The target is a NADAR domain-containing protein from Plectosphaerellaceae.

Target sequence: MSARARSAAMPPKTSSTQAGVKRSKPSHITAAQTPKPAATAQSTGPSLPEPVFFFKPDDPEVGFLSQWYPSPFSDPSDPSVVFPSAEHYMMYHKALLFDTSAAAGILEATNASEVRALGRQVAGFDEPVWNENKMRIVTEGNRLKFSQGSASRLLRERLLATAGRDLVEASPTDRIWGIGLSAEKAASSDRKNWGKNLLGTALMTVRKELLAEEDRLREEAERR

Starting minibinder sequence: MTLEEIRKKAIEFAMTPKYQKKLEPYEKEMDKAETDEDFDKLLDKIEDEDPSLVSDFHKDFLEENNLEEYADSEEVQDVVALGMLQRKERRKKK

Computed backbone of the complex, before any changes:
């Protein structure tokens, strides 16, 4: 089942809005705060823990990282609105930037084709404006996914278990949100050839924030 | 350059010998595709069967046309992927 939301099919006479194409990867990655290489007799080693590669939402190990992973949550500021996934949150807020009348219909979408059709109807899309907001929106949607909603406690535990490893969307087709390579190709590639991995960046930001929150709570409990 | 001009150039690039050969397994499905959903399903199939094809096409296309400044554009990425599959846009006319 494809969860890809591609809106590139729209004709050029209208501003095309692409939905974020997010996939989970079945592999592991190294976190950006990797300590100095371990000191051993041959500790010049370049070995870092493998990235966590994710792409498809139905992958039992890493699919929970995908934007399309079923993960109902609400924003506390308006609990009456339930987002079925981080992708719905992203597309809803993308619609709000340009055409607020389209936003409610996005919550009803059940597949990537439907989301793309709705995204195509968003009047007034402007990629520079989207670019100024997209990281904030995607990061916030993932903050909510991993902190709000009925499954968020388990999802939070799974995300934190990836600590120390880079999170990498191995989308073979998306070089902006993912790296534009499958996990197999990425494992044998030079990282300078990877796409931007903006989704992985957003997820690692959320993970870092949640780890810091746990450290603060632990320190407060110890002072008691 | 407009997104439509980029899409048309991507259609032409798909007809180069390298990419005609790489896309040959998908020609009948490309000829039948009509809707956004048809193209999305075909891209999913290509992702599964030849995972590097779409991103290689995108990179090669941008290099060939001196469009590397658009490497970070989601709109251009999507339009190039669409143009890769739309060879029937060159349909005959009367």
């Amino acid at each position: 089942m494809s969860a890809r939301a591609r809106s590139a099919a729209m004709p050029p006479k209208t501003s095309s809005t692409q939905a974020g194409v997010k996939r989970s990867k079945p592999s592991h990655i190294t976190a950006a705060q990797t300590p100095k290489p371990a000191a051993t007799a041959q500790s010049t080693g370049p070995s870092l823990p493998e990235p966590v590669f994710f792409f498809k939402p139905d992958d039992p190990e890493v699919g929970f990282l995908s934007q399309w992973y079923p993960s109902p949550f609400s924003d506390p500021s308006d609990p009456s609105v339930v987002f079925p996934s981080a992708e719905h949150y992203m597309m809803y807020h993308k619609a709000l930037l340009f055409d607020t009348s389209a936003a409610a219909g996005i919550l009803e979408a059940t597949n990537a084709s439907e989301v793309r059709a709705l995204g195509r109807q968003v009047a007034g899309f402007d990629e520079p404006v989207w670019n100024e907001n997209k990281m904030r929106i995607v990061t916030e949607g993932n903050r909510l996914k991993f902190s709000q909603g009925s499954a968020s406690r388990l999802l939070r535990e799974r995300l934190l278990a990836t600590a120390g490893r880079d999170l990498v969307e191995a989308s073979p087709t998306d070089r902006i949100w993912g790296i534009g390579l499958s996990a197999e190709k990425a494992a044998s590639s030079d990282r300078k050839n990877w796409g931007k991995n903006l989704l992985g960046t957003a997820l690692m930001t959320v993970r870092k924030e949640l780890l810091a929150e746990e450290d603060r709570l632990r320190e407060e409990a110890e002072r008691r | 350059m407009t997104l439509e001009e980029i899409r048309k150039k991507a259609i032409e690039f798909a007809m180069t010998p390298k990419y005609q050969k790489k896309l040959e397994p998908y020609e009948k499905e490309m000829d039948k595709a009509e809707t956004d959903e048809d193209f999305d399903k075909l891209l999913d199939k290509i992702e599964d069967e030849d995972p590097s094809l779409v991103s290689d096409f995108h990179k090669d296309f941008l290099e060939e046309n001196n469009l590397e400044e658009y490497a970070d554009s989601e709109e251009v990425q999507d339009v190039v992927a669409l143009g890769m599959l739309q060879r029937k846009e060159r349909r005959k006319k009367k």

All structures here are computed, and every statement about binding is a prediction from a modelled interface, not a measurement.

## Trial 1: Asp44 and Asp78

The binder receives glutamine in place of Asp44 and leucine in place of Asp78, and computed binding goes down. Gln44 finds no lasting partner, while Leu78 rests against target Arg6 in a shifted pose. Both aspartates only grazed the target, so the contacts explain little, though losing negative charge near its arginines may matter. The starting design remains the baseline.

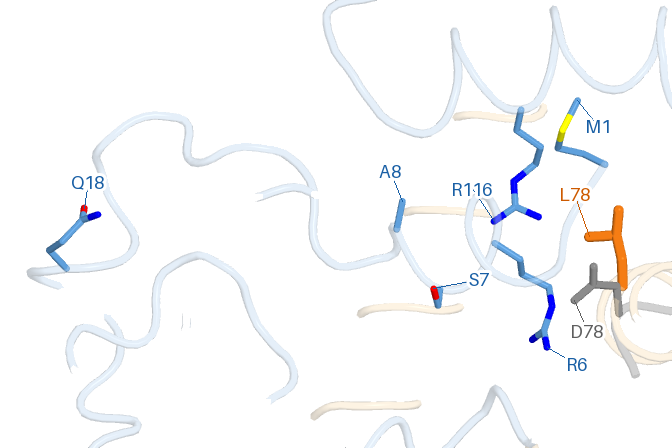
Leucine in place of binder Asp78, with the old side chain gray, the new one orange and target residues, including Arg6, Ser7 and Gln18, blue. Each close-up shows one of several predicted models, with close polar atoms joined by dashes; the text goes by what most predictions agree on, which may be fewer bonds.

## Trial 2: Leu3, Glu47 and Glu74

With phenylalanine in place of Leu3, aspartate in place of Glu47 and arginine in place of Glu74, the binder underperforms badly in silico. It has no reliable placement, so only the old contacts offer clues. Binder Glu74, in helix 5, hydrogen-bonds to target Trp130 and Trp177 and forms a salt bridge with target Lys134. Arginine would face these donors with donors of its own and a positive charge, a plausible cause, though not an isolated one.

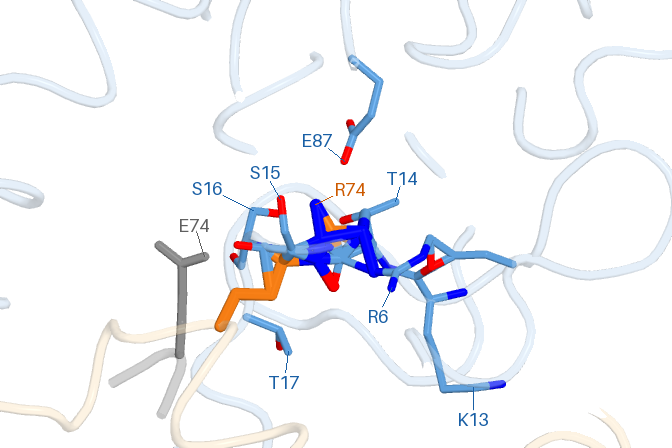
Arginine in place of binder Glu74, with target Arg6, Lys13 to Thr17 and Glu87.

## Trial 3: Glu47, Asp48 and Val54

Aspartate in place of Glu47, phenylalanine in place of Asp48 and lysine in place of Val54 have a strongly negative predicted effect. No dependable pose emerges. In the baseline, binder Asp48 pairs with target Lys56, while binder Glu47 and Val54 lie against target Thr173. Removing that charge pair and crowding the threonine with lysine could both contribute.

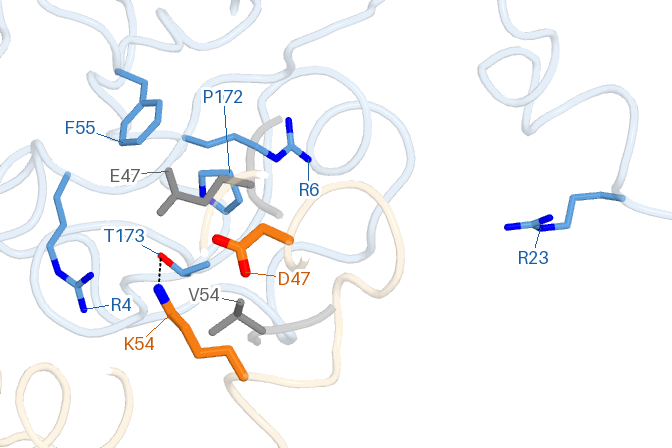
Aspartate in place of binder Glu47 and lysine in place of Val54, with target Phe55, Pro172 and Thr173.

## Trial 4: Glu47 and His58

Asparagine goes in place of Glu47 and isoleucine in place of His58, and computed binding falls sharply. The binder's position becomes uncertain. Its Glu47, in helix 3, had touched target Phe55 and Pro172 and hydrogen-bonded to target Thr173, whereas its His58 only brushed target Arg175. It is tempting to blame the better-connected residue, but this trial cannot separate them.

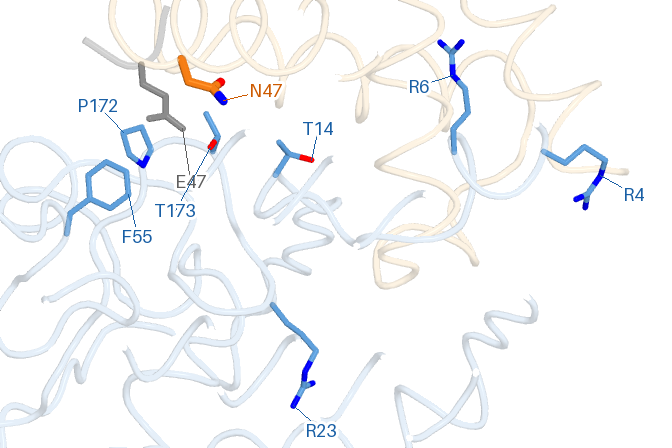
Asparagine in place of binder Glu47, with target Phe55, Pro172 and Thr173.

## Trial 5: Glu47 and Glu75

Asparagine in place of Glu47, now with glutamine in place of Glu75, leaves computed binding about level. Asn47 retains only target Pro172. Gln75 stays against target Phe125 and Glu127, sheds a like-charge encounter with the latter and hydrogen-bonds to the backbone of target Thr17. Binder Glu47 thus looks replaceable, which turns suspicion in trial 4 toward Ile58, unless Gln75 is compensating here. The baseline stands.

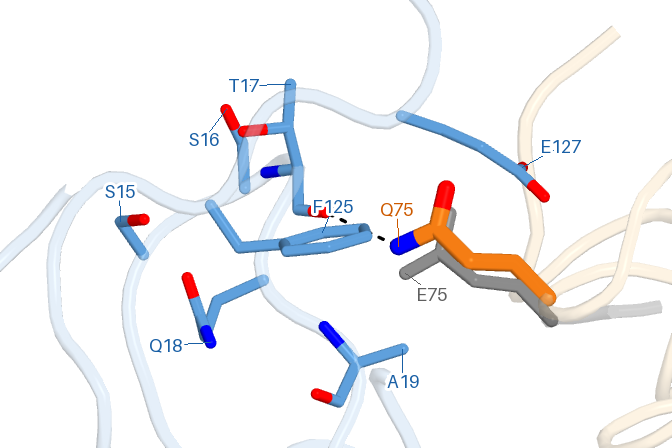
Glutamine in place of binder Glu75, with target Thr17, Phe125 and Glu127.

## Trial 6: Glu47 and Asp78

For arginine in place of Glu47 and lysine in place of Asp78, the predicted effect is negative and large. The complex cannot be modelled with confidence. Both substitutions turn an acid into a base, and binder Asp78 sat near target Arg6, so electrostatic repulsion is a reasonable guess.

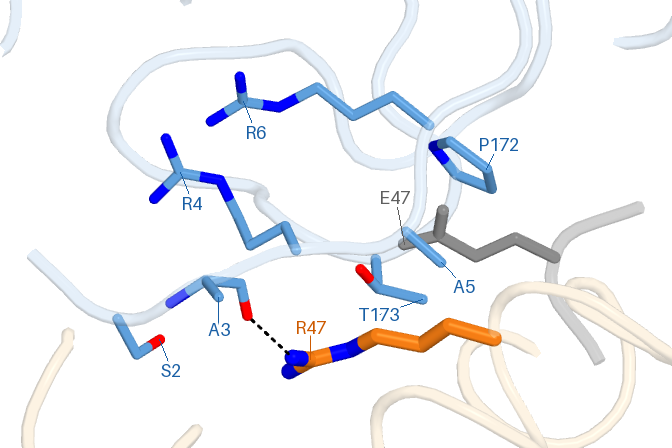
Arginine in place of binder Glu47, with target Arg4, Arg6, Pro172 and Thr173.

## Trial 7: Glu47 and Ser52

With alanine in place of Glu47 and glutamate in place of Ser52, the binder outperforms the baseline in silico. Glu52, in helix 4, forms a salt bridge with target Lys185, which serine hardly reached. Ala47 touches only target Pro172. As the pose adjusts, binder Leu43 settles against target Thr173, and binder Ser55 loses its hydrogen bond to the backbone of target Gly180. Either the new charge pair or an easier fit against the target's loop could be responsible. Both substitutions enter the baseline.

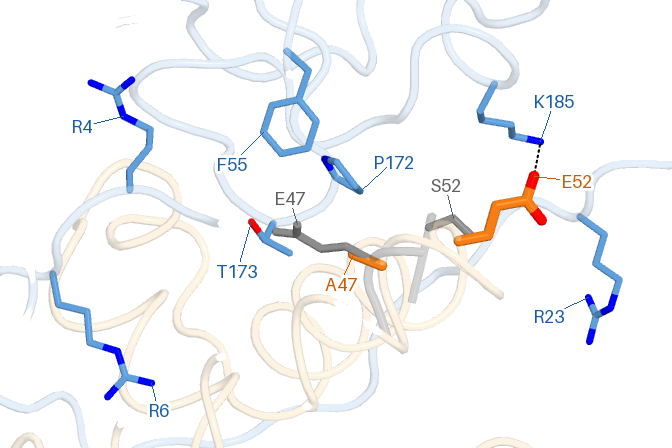
Alanine in place of binder Glu47 and glutamate in place of Ser52, with target Pro172, Thr173 and Lys185.

## Trial 8: Asp36 and Glu74

Glycine in place of Asp36 and lysine in place of Glu74 send computed binding far down. Gly36 gives up a salt bridge with target Arg120. In a different pose, Lys74 pairs with target Asp174 but loses the glutamate's polar bonds to target Trp130, Trp177 and Lys134. Together with trial 2, this suggests the site favors an acid, although neither reversal is tested alone.

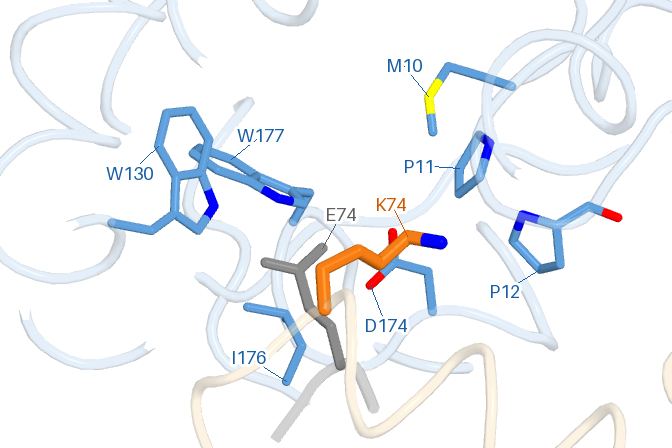
Lysine in place of binder Glu74, with target Trp130, Asp174, Ile176 and Trp177.

## Trial 9: Glu63, Asn65 and Glu75

The binder takes asparagine in place of Glu63, lysine in place of Asn65 and aspartate in place of Glu75, and underperforms in silico. Positions 63 and 65 have no persistent target contact before or after. Asp75 no longer lies against target Phe125 and Glu127, yet stays near the latter's negative charge. Binder Ser73 and Glu74 also lose hydrogen bonds to that glutamate. Aspartate may simply be too short, a loss that new salt bridges elsewhere apparently do not offset.

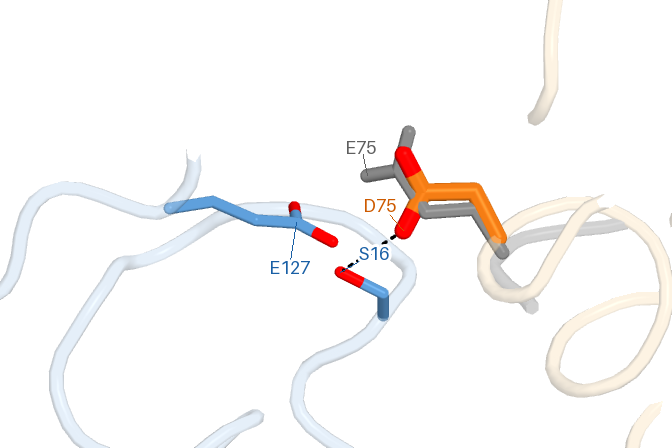
Aspartate in place of binder Glu75, with target Ser16 and Glu127 and the old binder laid onto the new pose.

## Trial 10: Asp48 and Glu52

Glutamate in place of Asp48 and serine in place of Glu52 have a neutral predicted effect. The salt bridges to target Lys56 and Lys185 fade, while binder Ser55 and Glu75 regain hydrogen bonds to target Gly180 and Glu127, respectively. Such charge pairs seem exchangeable for other contacts, a caution against crediting Glu52 alone for trial 7. Neither substitution is kept.

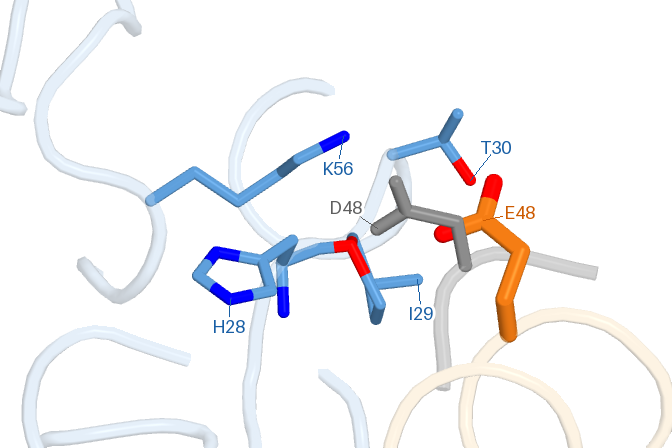
Glutamate in place of binder Asp48, with target His28, Ile29, Thr30 and Lys56.

## Trial 11: Asp40, His58 and Val80

Asparagine goes in place of Asp40, arginine in place of His58 and isoleucine in place of Val80, and computed binding goes up. Asn40, in helix 3, trades salt bridges with target Arg116 and Arg120 for hydrogen bonds involving those residues and the backbone of target Ser113. An amide can donate as well as accept hydrogen bonds, which may suit this target helix. Binder Lys41 now meets target Ser113 too, while binder Glu52 slips away from target Lys185.

Arg58 lies against target Arg175 despite their shared charge, as the flat ends of arginines sometimes do. Ile80 makes no lasting contact. The credit cannot be divided, and all three join the baseline.

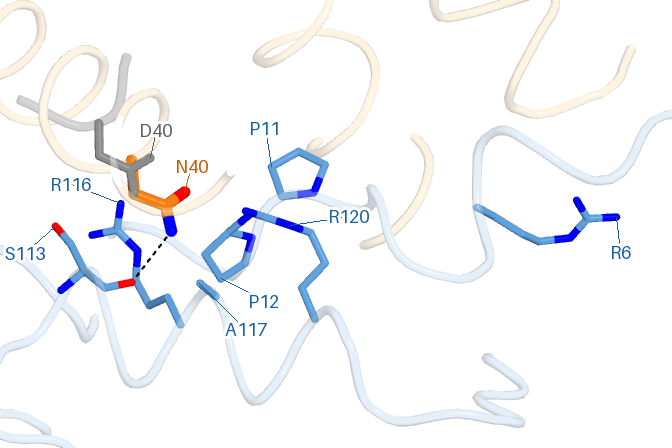
Asparagine in place of binder Asp40, with target Ser113, Arg116, Ala117 and Arg120.

## Trial 12: Glu52 and Glu75

With aspartate in place of Glu52 and lysine in place of Glu75, the design roughly ties the baseline in silico and is set aside. Position 52 remains marginal. Lys75 turns repulsion from target Glu127 into a salt bridge, but contact with target Phe125 disappears, as do hydrogen bonds from binder Ser73 and Glu74 to target Glu127. Gains and losses plausibly cancel.

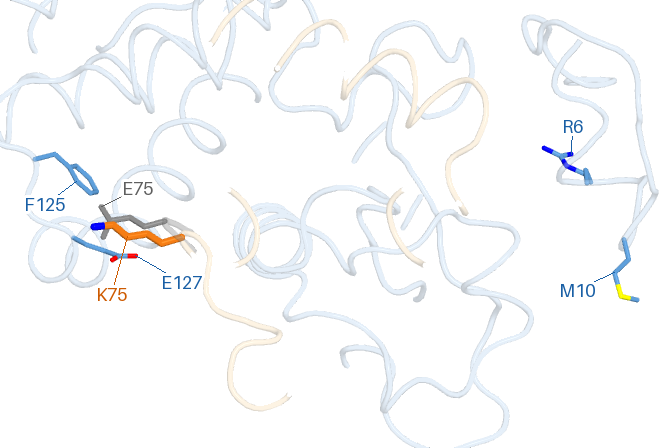
Lysine in place of binder Glu75, with target Phe125 and Glu127.

## Trial 13: Asn40 and Gln77

Alanine in place of Asn40 and isoleucine in place of Gln77 bring computed binding steeply down. Ala40 keeps only a glancing contact with target Arg116. Binder Gln77 had hydrogen-bonded to target Asp174 and the backbone of target Arg175, whereas isoleucine scarcely reaches even neighboring target Ile176. Neither new side chain can hydrogen-bond, so the loss of one or both amides is the likely cause.

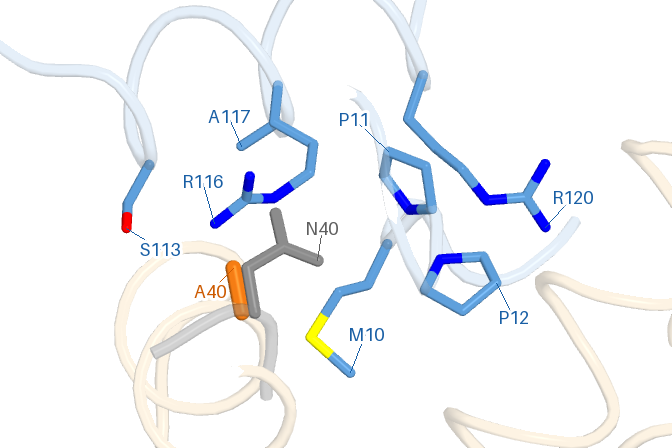
Alanine in place of binder Asn40, with target Ser113, Arg116 and Arg120.

## Trial 14: Glu4, Lys41 and Glu52

For isoleucine in place of Glu4 and tyrosine in place of both Lys41 and Glu52, the predicted effect is strongly negative. Position 4 stays unengaged, and Tyr52 leans on target Lys185. Tyr41, however, loses target Ser113, as does binder Asn40. The shifted pose may loosen helix 3's hold there, though these contacts hardly explain so large a drop.

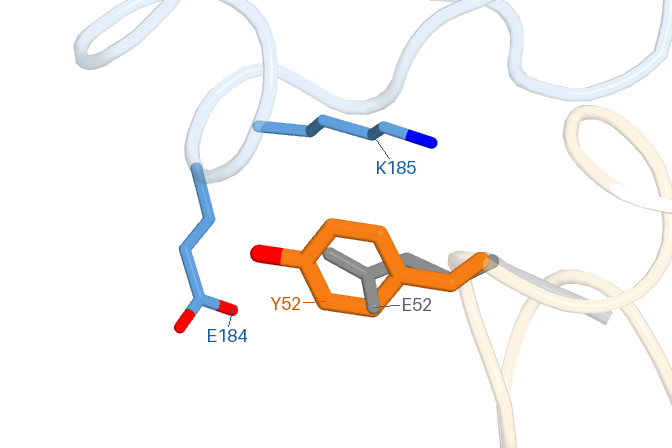
Tyrosine in place of binder Glu52, with target Glu184 and Lys185.

## Trial 15: Asn40, Asp44 and Asp78

Tryptophan in place of Asn40, leucine in place of Asp44 and tyrosine in place of Asp78 leave computed binding essentially unchanged. Trp40 spreads across target Ser113, Arg116, Ala117 and Arg120, and Tyr78 also meets that last arginine. Leu44 forfeits a salt bridge with target Arg116. Broad aromatic contact may make up for the lost polar bonds, which alanine at position 40 could not offer. The baseline is retained.

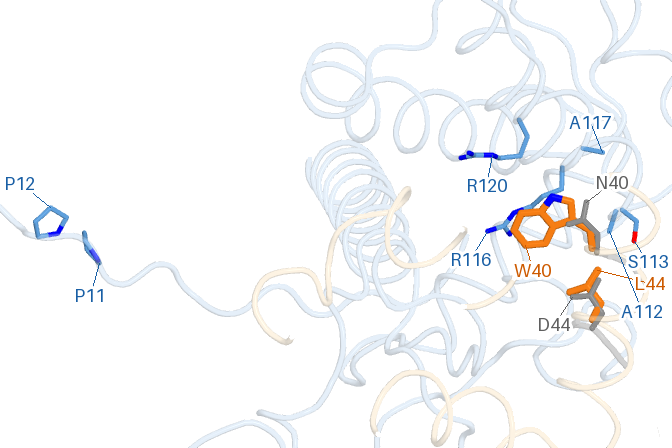
Tryptophan in place of binder Asn40 and leucine in place of Asp44, with target Ser113, Arg116, Ala117 and Arg120.

## Trial 16: Glu37, Leu43 and Asp44

The binder receives leucine in place of Glu37, alanine in place of Leu43 and tyrosine in place of Asp44, with no clear predicted effect. Tyr44 reaches target Pro11, Pro12, Lys13 and Trp68, hydrogen-bonding to the backbone at target Pro12 and Lys13. Meanwhile, Leu37 loses target Glu114 and Ala43 nearly lets go of target Thr173. The new contacts seem only to replace those surrendered, and the baseline stays.

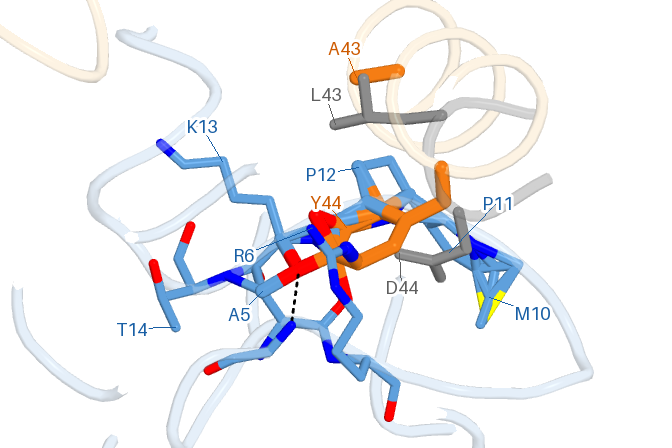
Tyrosine in place of binder Asp44 and alanine in place of Leu43, with target Pro11, Pro12 and Lys13.

## Trial 17: Leu43 and Pro51

With methionine in place of Leu43 and phenylalanine in place of Pro51, the binder greatly underperforms in silico. Its placement is too uncertain to read. Previously, its Leu43 touched target Thr173 and its Pro51 nestled against target Pro172 and Ser182. A large ring may not fit there, and replacing proline could also reshape helix 4.

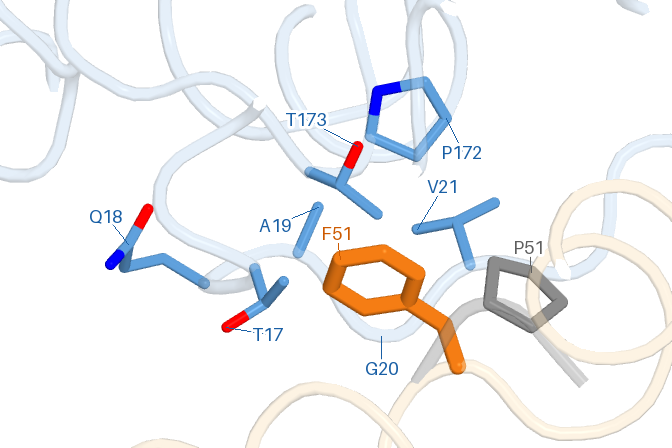
Phenylalanine in place of binder Pro51, with target Thr17 to Val21, Pro172 and Thr173.

## Trial 18: Leu3, Glu4 and Val54

Phenylalanine goes in place of Leu3, aspartate in place of Glu4 and histidine in place of Val54, and computed binding drops a long way. Formerly unengaged, binder position 3 now lies along target Ala8 to Pro11, and position 4 meets target Arg6. His54 still touches target Thr173. However, binder Glu74 loses its hydrogen bond to target Trp177, and binder Asp36 its salt bridge with target Arg120. Contacts with the probably flexible N-terminal stretch appear to be poor compensation for disturbing the main site.

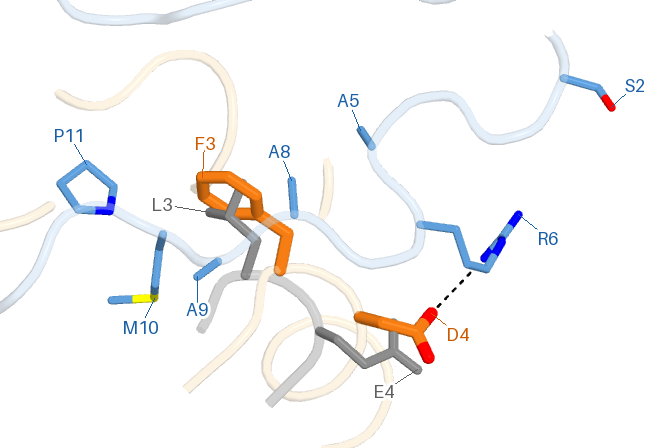
Phenylalanine in place of binder Leu3 and aspartate in place of Glu4, with target Arg6 and Ala8 to Pro11.

## What the predictions favor

The best design comes from trial 11 and far outperforms the start in silico, with a confidently modelled interface. It carries Ala47 and Glu52 from trial 7, plus Asn40, Arg58 and Ile80.

Final sequence: MTLEEIRKKAIEFAMTPKYQKKLEPYEKEMDKAETDEDFNKLLDKIADEDPELVSDFRKDFLEENNLEEYADSEEVQDVIALGMLQRKERRKKK

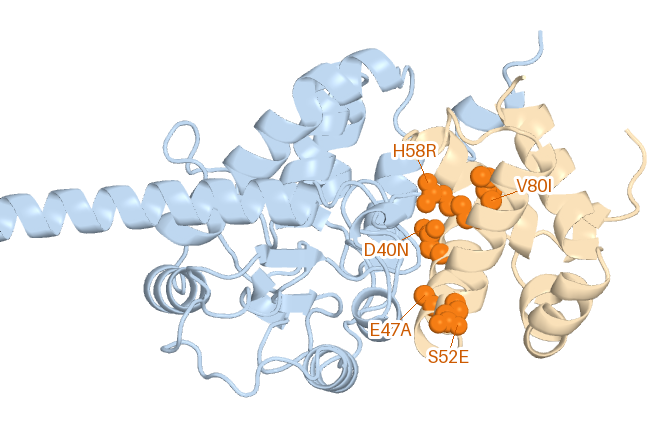
The whole final complex, with the target pale blue, the binder pale orange and side chains that differ from the start as orange spheres.

Since every trial combines substitutions, preferences at single positions remain inferences. On binder helix 5, the predictions favor glutamate at 74, facing target Trp130, Trp177 and Lys134, and glutamine at 77, bonding to target Asp174 and Arg175. At binder position 75, reach seems to matter more than charge.

On helix 3, they favor an acid at 36 for target Arg120 and a residue at 40 that engages the target helix from Ser113 to Arg120, through asparagine's hydrogen bonds or perhaps tryptophan's broad face. Around target Pro172 and Thr173, they favor the binder's modest nonpolar side chains: Leu43, Ala47, Pro51 and Val54.

The predictions argue against a positive charge at binder position 74, shortening 75, stripping the amides from 40 and 77 together, adding bulk at 51 or 54, and gaining contacts with the target's N-terminal stretch at the main site's expense.